Designing a nanobody against EthD from Clonostachys

A proline in a helical stretch of the target sits at the middle of this binding site, cupped by hydrophobic side chains of the starting nanobody. The target is the ethyl tert-butyl ether degradation protein EthD from Clonostachys. All structures and binding effects described here are computed, and none is measured.

Target sequence: MATVTVIYPSGHKFDLDYYLNTHMPLVAREWGSAGLTGYEVVQFTEGGAYQIQAVLKWTSLDAWNKASKDVVLGDIPNFTTAPATLLTGEYKQAITL

Starting nanobody: QLQLVESGGGLVQAGGSLRLSCTASGRSDFMGWFRQGPGKEREFVALINIKTGSTYYADSVKGRFTISRDNAKNTLYLQMNSLKSEDTAVYYCAALSPDEIYGRLEFYWGKGTRVTVSS

The proline is target P77. Target D70, L73 and G74 precede it, and a loop follows, carrying target T81 and P83 and leading into the strand from A84 to L86. Numbering is sequential along each chain, not by an antibody scheme, and residues belong to the nanobody unless marked as the target's. Each trial modifies the current lead, the best design so far.

1. What does F107I do at the end of CDR3, the third binding loop, where phenylalanine rests against target T81? Prediction: The modelled interaction gets much weaker, and the starting design stays. No reliable binding arrangement emerges, which suggests that a smaller, branched side chain cannot replace the ring.

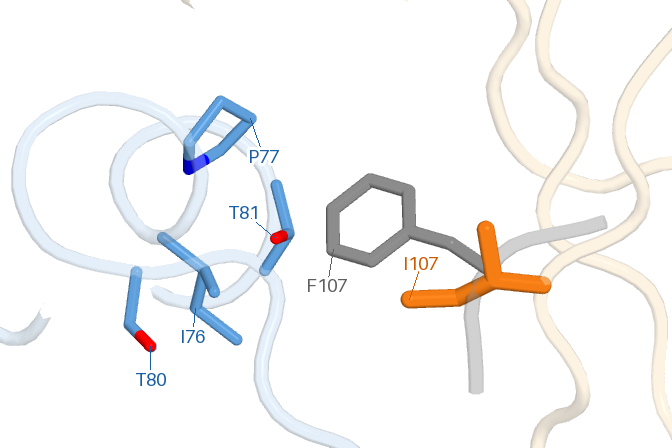
F107I overlaid on the earlier pose, with the old side chain gray, the new one orange, and target I76, P77, T80 and T81 blue. Each close-up shows one of several predicted models, with close polar atoms joined by dashes; some don't hold up in repeat predictions, and the text doesn't count them.

2. In CDR3, L105 touches target L73, I76, A84 and L86 and forms a backbone hydrogen bond with that alanine. How does L105I fare? Prediction: It is expected to help greatly, and the variant becomes the current lead. Isoleucine keeps the backbone bond and all the packing except that on target A84, while K51 gains a salt bridge to target D70. Branching nearer the backbone favors an extended chain, which may suit pairing with the target's strand.

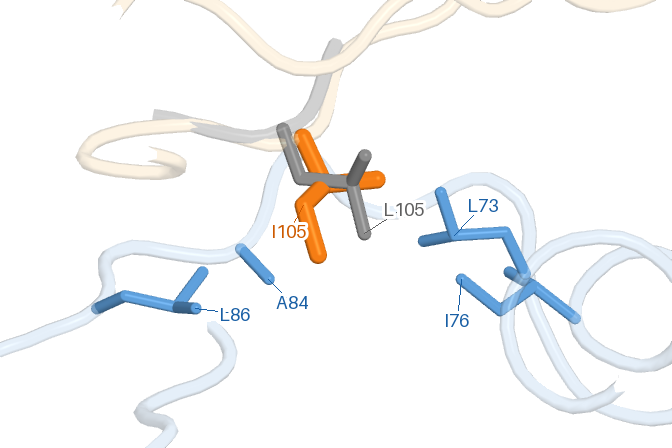
L105I among target L73, I76, A84 and L86.

3. F30 in CDR1 lies across target D70, L73 and G74, while Y56, just past CDR2, only grazes target G74. What follows from F30V/Y56N? Prediction: The pair is expected to hurt badly and is dropped. The nanobody has no dependable placement. Losing both rings may uncover the target's helix, but the separate effects are unknown.

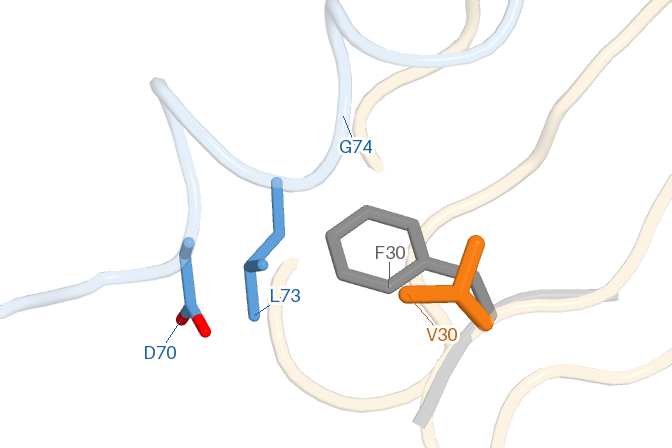
F30V superimposed on the earlier pose, near target D70, L73 and G74.

4. What about N49D/T52V in CDR2, where both original residues just brush target D70? Prediction: The modelled interaction becomes far weaker, so the current lead stands. No trustworthy complex is found. The new aspartate could repel target D70, and valine removes a hydroxyl near it; either might be responsible.

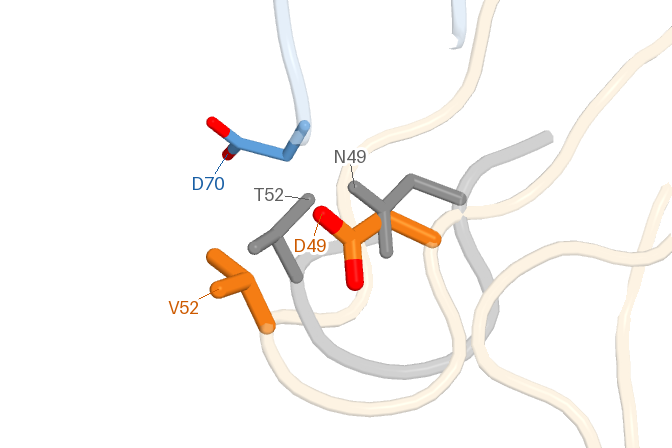
N49D/T52V beside target D70.

5. Neither S97 nor I101 in CDR3 touches the target consistently. What comes of S97V/I101G? Prediction: The modelled interaction gets much stronger, and both mutations join L105I in the current lead. The new residues also lack lasting contacts, but R104 now leans on target P83, and I105 loses target I76. These shifts hardly explain so large a gain. A change in loop shape is plausible, though neither mutation can be credited alone.

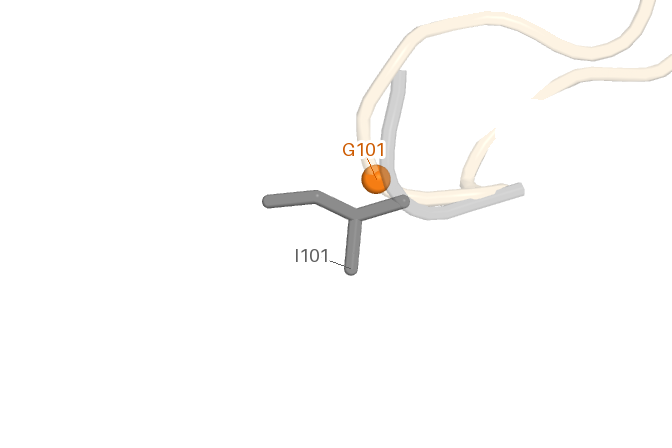
I101G, with no target residue near enough to be drawn.

6. G103 in CDR3 makes a backbone-to-backbone hydrogen bond with target L86. What does G103L bring? Prediction: The modelled interaction is essentially unchanged, and glycine stays. The bond survives, E41 gains a salt bridge to target K13, and Y102 reaches target L73. Position 103 seems to work through its backbone, leaving the added side chain little to do.

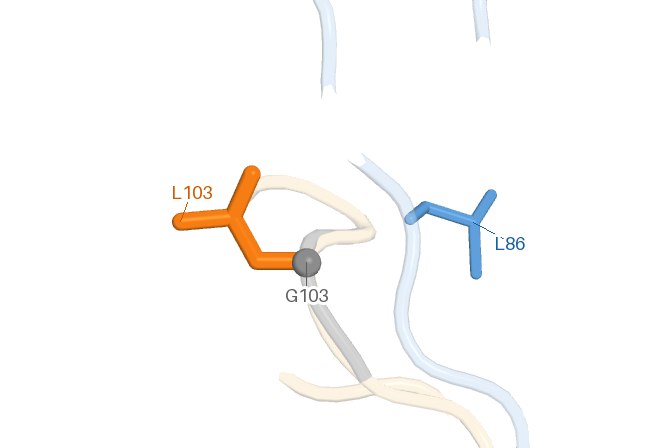
G103L next to target L86.

7. F30 covers target D70, L73 and G74, and F107 now meets target I76, P77 and T81. What happens with F30V/F107T? Prediction: A far weaker modelled interaction rules the pair out. No convincing complex forms. Both small replacements probably leave gaps where rings lay, although their shares of the loss cannot be separated.

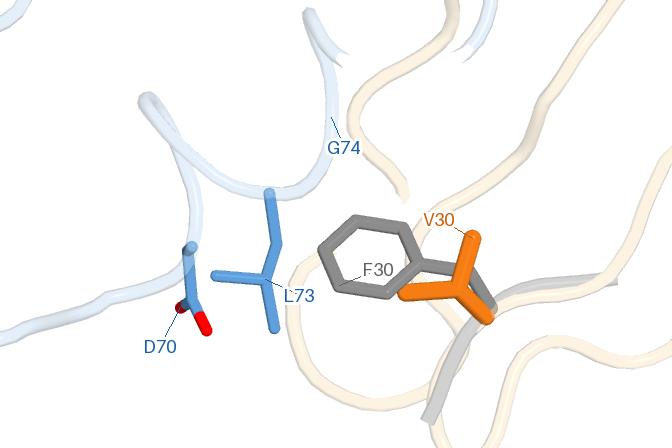
F30V laid over the earlier pose, with target D70, L73 and G74.

8. Suppose F30Y adds a hydroxyl to the ring lying on target D70, L73 and G74. What then? Prediction: The mutation is expected to hurt, and phenylalanine remains. Tyrosine hydrogen-bonds to target D70 and still packs there and on target L73, but loses target G74. E41 also gains packing and a salt bridge with target K13. The new polar contacts apparently do not repay a poorer fit against the helix.

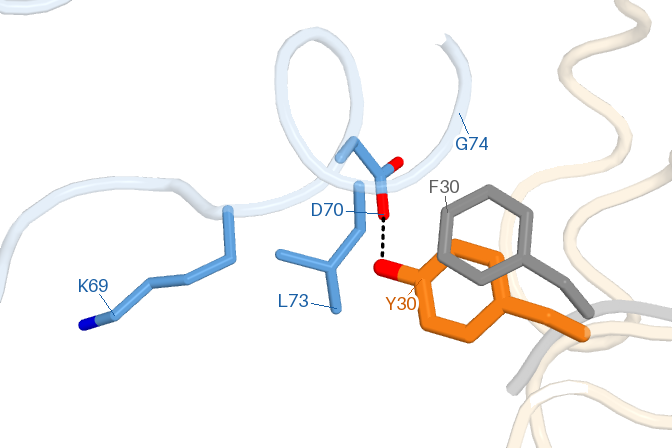
F30Y with target K69, D70, L73 and G74.

9. Framework residue L47 sits on target G74 and P77; I105 touches target L73 and L86 and bonds to the backbone of target A84. How does L47F/I105R compare? Prediction: The modelled interaction gets much weaker, and neither mutation is kept. The binding geometry is uncertain. Crowding at the helix and a charge among the target's leucines are both possible causes.

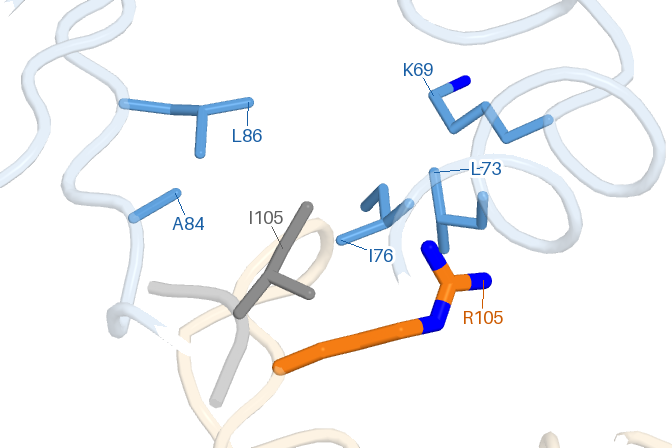
I105R placed on the earlier pose, among target K69, L73, I76, A84 and L86.

10. What is the effect of R104W, given that this CDR3 arginine lies against target P83 and hydrogen-bonds to target T85? Prediction: Tryptophan is expected to hurt severely, so arginine stays. The variant cannot be positioned reliably. A rigid, bulky ring may be unable to supply arginine's combination of flexible packing and a polar tip.

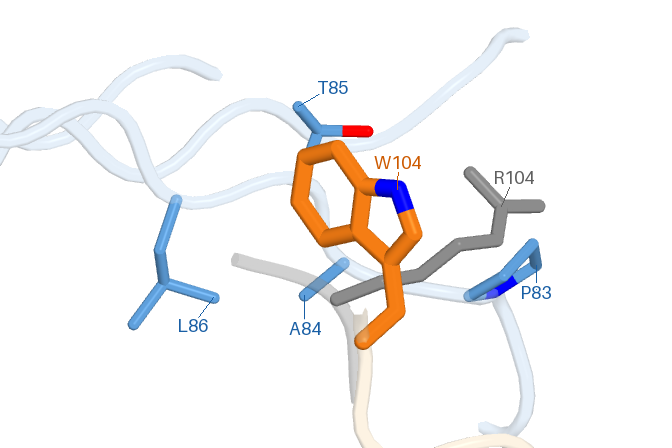
R104W overlaid on the earlier pose, along target P83, A84, T85 and L86.

11. E106 in CDR3 also contacts target P83. Where does E106F take us? Prediction: It leads to a much weaker modelled interaction and is discarded. There is no dependable structure, so contacts cannot explain the loss. Rings often stack well on proline, but this position may be exposed enough to prefer a polar side chain.

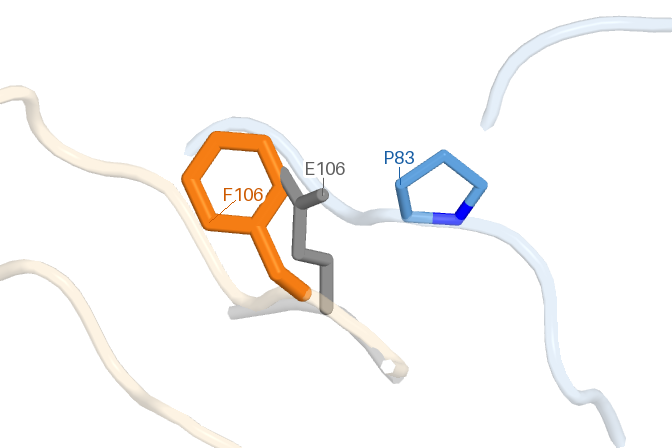
E106F beside target P83.

12. With F30 on target D70, L73 and G74, and Y102 of CDR3 against target K69, what does F30H/Y102R do? Prediction: Together they are expected to hurt greatly, and the current lead holds. Histidine hydrogen-bonds to the backbone of target D70 and packs against target D70 and L73, but no longer G74. R102 finds no stable partner, and R104 loses its packing on target P83. Reduced packing is a likely cause, without implicating either mutation alone.

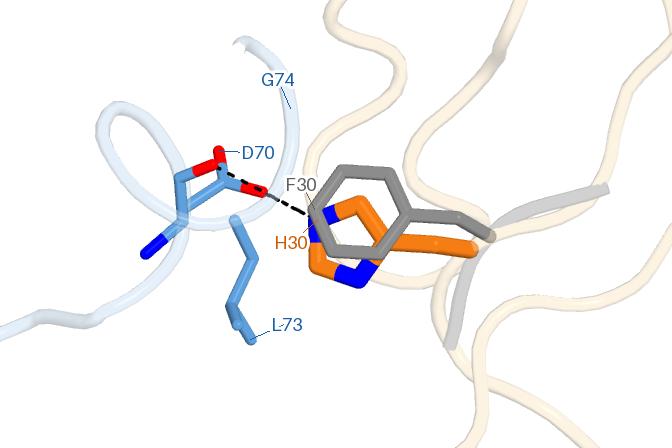
F30H near target D70, L73 and G74.

13. In the current lead, N49 of CDR2 hydrogen-bonds to target D70. What if N49S shortens it? Prediction: The modelled interaction gets stronger, and the mutation is carried forward. Serine keeps the bond, T52 now packs against and hydrogen-bonds to target D70, and E41 forms a salt bridge with target K13. That bridge also appears in trials 6 and 8 without an overall gain, so a closer fit around the aspartate is the likelier explanation.

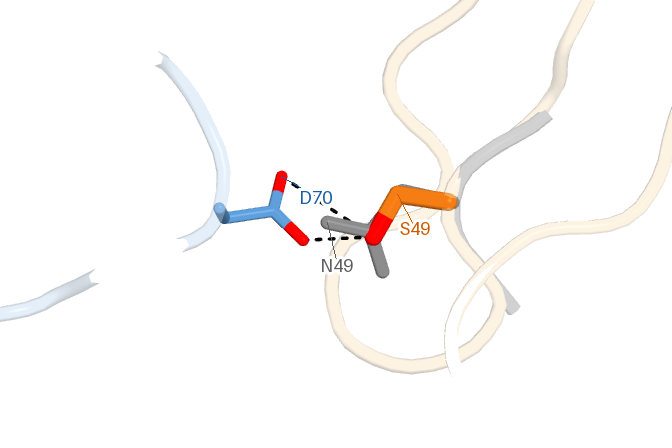
N49S beside target D70.

14. L47 touches target G74 and P77, and F107 touches target I76, P77 and T81. How does the site respond to L47D/F107L? Prediction: The modelled interaction is far weaker, and the pair is set aside. No credible placement results. Burying an acid against the helix is probably costly, and removing the ring at 107 may add to the loss, as trial 1 suggests.

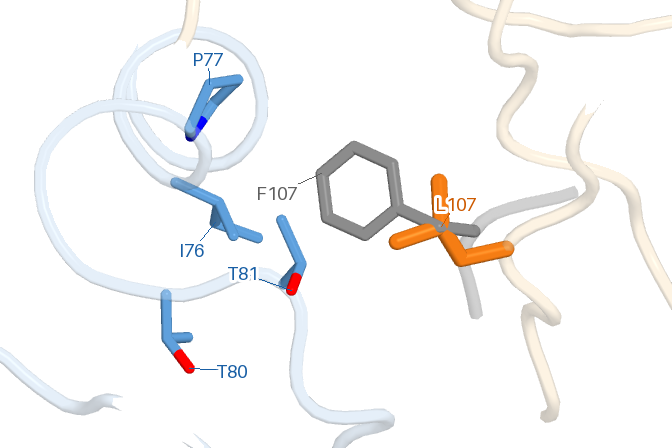
F107L superimposed on the earlier pose, with target I76, P77, T80 and T81.

15. In CDR1, D29 has no regular target contact, while F30 spans target D70, L73 and G74. What should we expect of D29N/F30H? Prediction: The modelled interaction stays about level, and the current lead is retained. Histidine keeps the ring's packing partners and hydrogen-bonds to both backbone and side chain of target D70. N29 and L96 reach target L73, while T52 loses its packing on target D70. Unlike in trial 12, target G74 stays covered, which may matter, although the accompanying mutation and the current lead also differ.

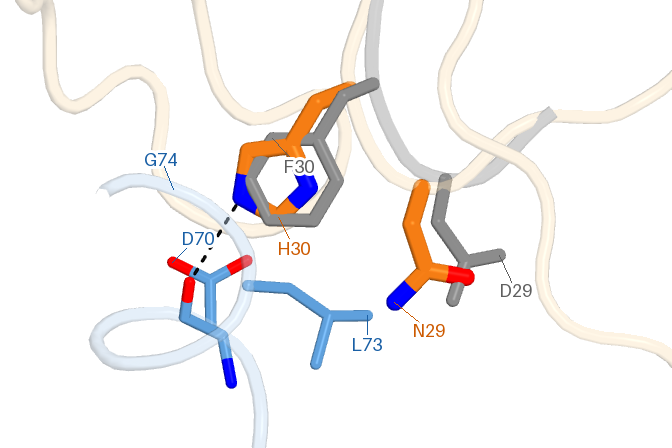
D29N/F30H with target D70, L73 and G74.

16. Y102 now rests on target K69 and L73, and I105 on target L73 and L86, with its backbone bonded to target A84. What does Y102F/I105R yield? Prediction: This combination is expected to hurt substantially and is not adopted. Its bound arrangement is unresolved. The arginine shared with trial 9 is a suspect, but neither trial isolates it.

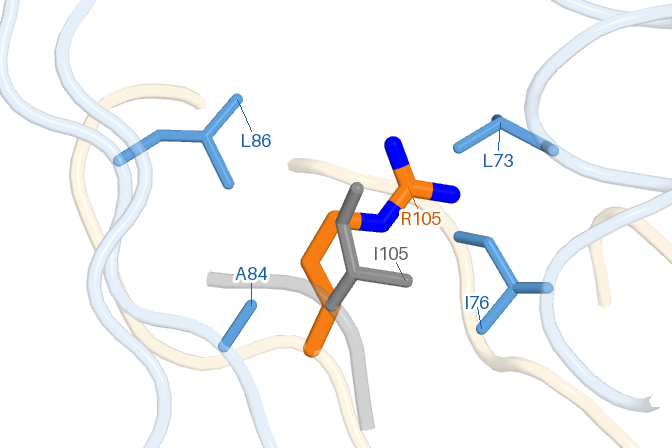
I105R among target L73, I76, A84 and L86.

17. S54 in CDR2 makes only glancing contact with target D70. What happens when S54R puts a positive charge there? Prediction: It is expected neither to help nor to hurt appreciably, so serine remains. Arginine makes no persistent contact with the target and probably points into solvent. A nearby opposite charge does not guarantee a salt bridge.

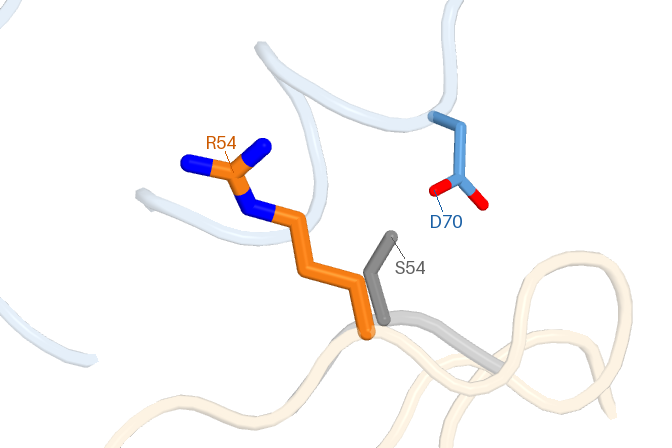
S54R and target D70.

18. What does I105R do alone, replacing the isoleucine that meets target L73 and L86 and pairs with the backbone of target A84? Prediction: The modelled interaction gets much weaker, and isoleucine stays. Arginine preserves those contacts, touches target I76 and hydrogen-bonds to target Y8. However, L96 and F107 lose target I76, and Y102 loses target K69. Burying a charge and disturbing the neighbors probably outweigh the new bond, and this mutation could suffice to explain trials 9 and 16.

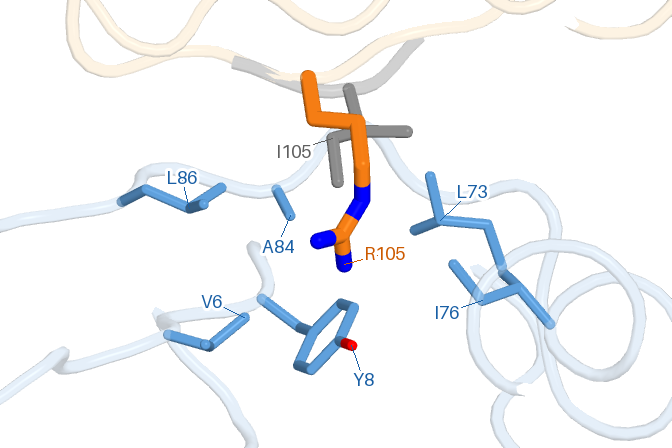
I105R with target V6, Y8, L73, I76, A84 and L86.

19. S49 in CDR2 hydrogen-bonds to target D70. How does S49W turn out? Prediction: It is expected to hurt a great deal, and serine is kept. Tryptophan lies against target D70, V71 and G74, and L96 gains target L73. Yet the hydrogen bond from position 49 disappears, as do the bond and packing between T52 and target D70. The large ring seems to deprive the aspartate of its polar partners.

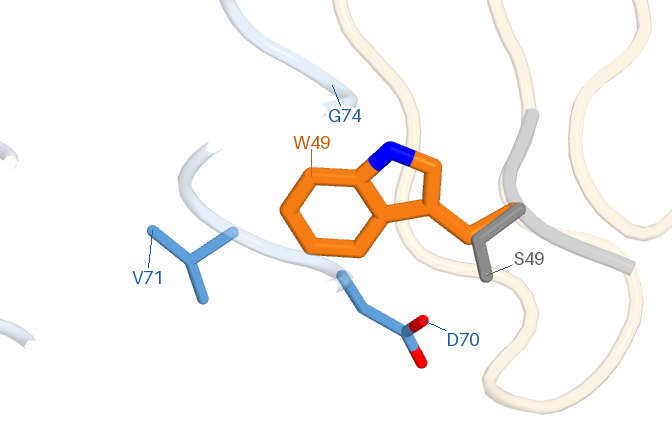
S49W with target D70, V71 and G74.

The best design overall comes from trial 13 and carries N49S/S97V/I101G/L105I. Its modelled interaction is much stronger than that of the starting nanobody, and its interface is predicted with confidence.

Final nanobody: QLQLVESGGGLVQAGGSLRLSCTASGRSDFMGWFRQGPGKEREFVALISIKTGSTYYADSVKGRFTISRDNAKNTLYLQMNSLKSEDTAVYYCAALVPDEGYGRIEFYWGKGTRVTVSS

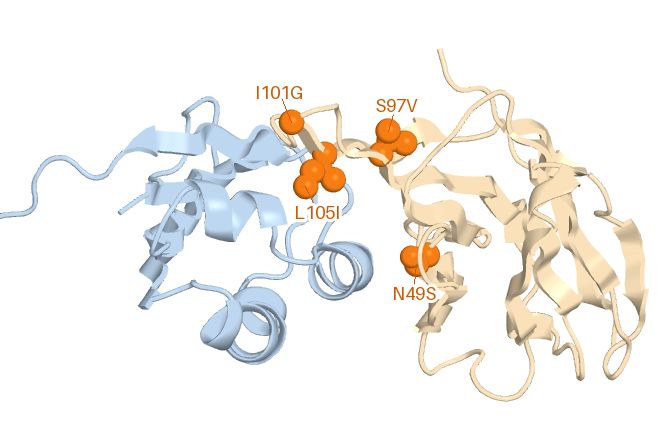
The whole final complex, with the target pale blue, the nanobody pale orange and the side chains that differ from the start as orange spheres.

So what does this target want from a binder? The predictions favor hydrophobic cover over its helix and adjoining loop. That means phenylalanine at 107, against target I76, P77 and T81, and a ring at 30 that reaches target G74: phenylalanine, or histidine in one tested setting. F34, F44, L47 and W109 complete this surface, though none is tested alone.

Along the target's strand, the predictions favor backbone hydrogen bonds from positions 103 and 105, isoleucine at 105, and R104 and E106 retained beside target P83. V97 and G101 are favored as a pair, despite making no steady contact. Around target D70, the preference is for small hydrogen-bond donors, S49 and T52.

The changes predicted to be worth avoiding are arginine at 105, loss of the ring at 107, tyrosine at 30, and large aromatic residues at 49, 104 or 106. An extra hydrogen bond is not expected to help here when it costs existing packing.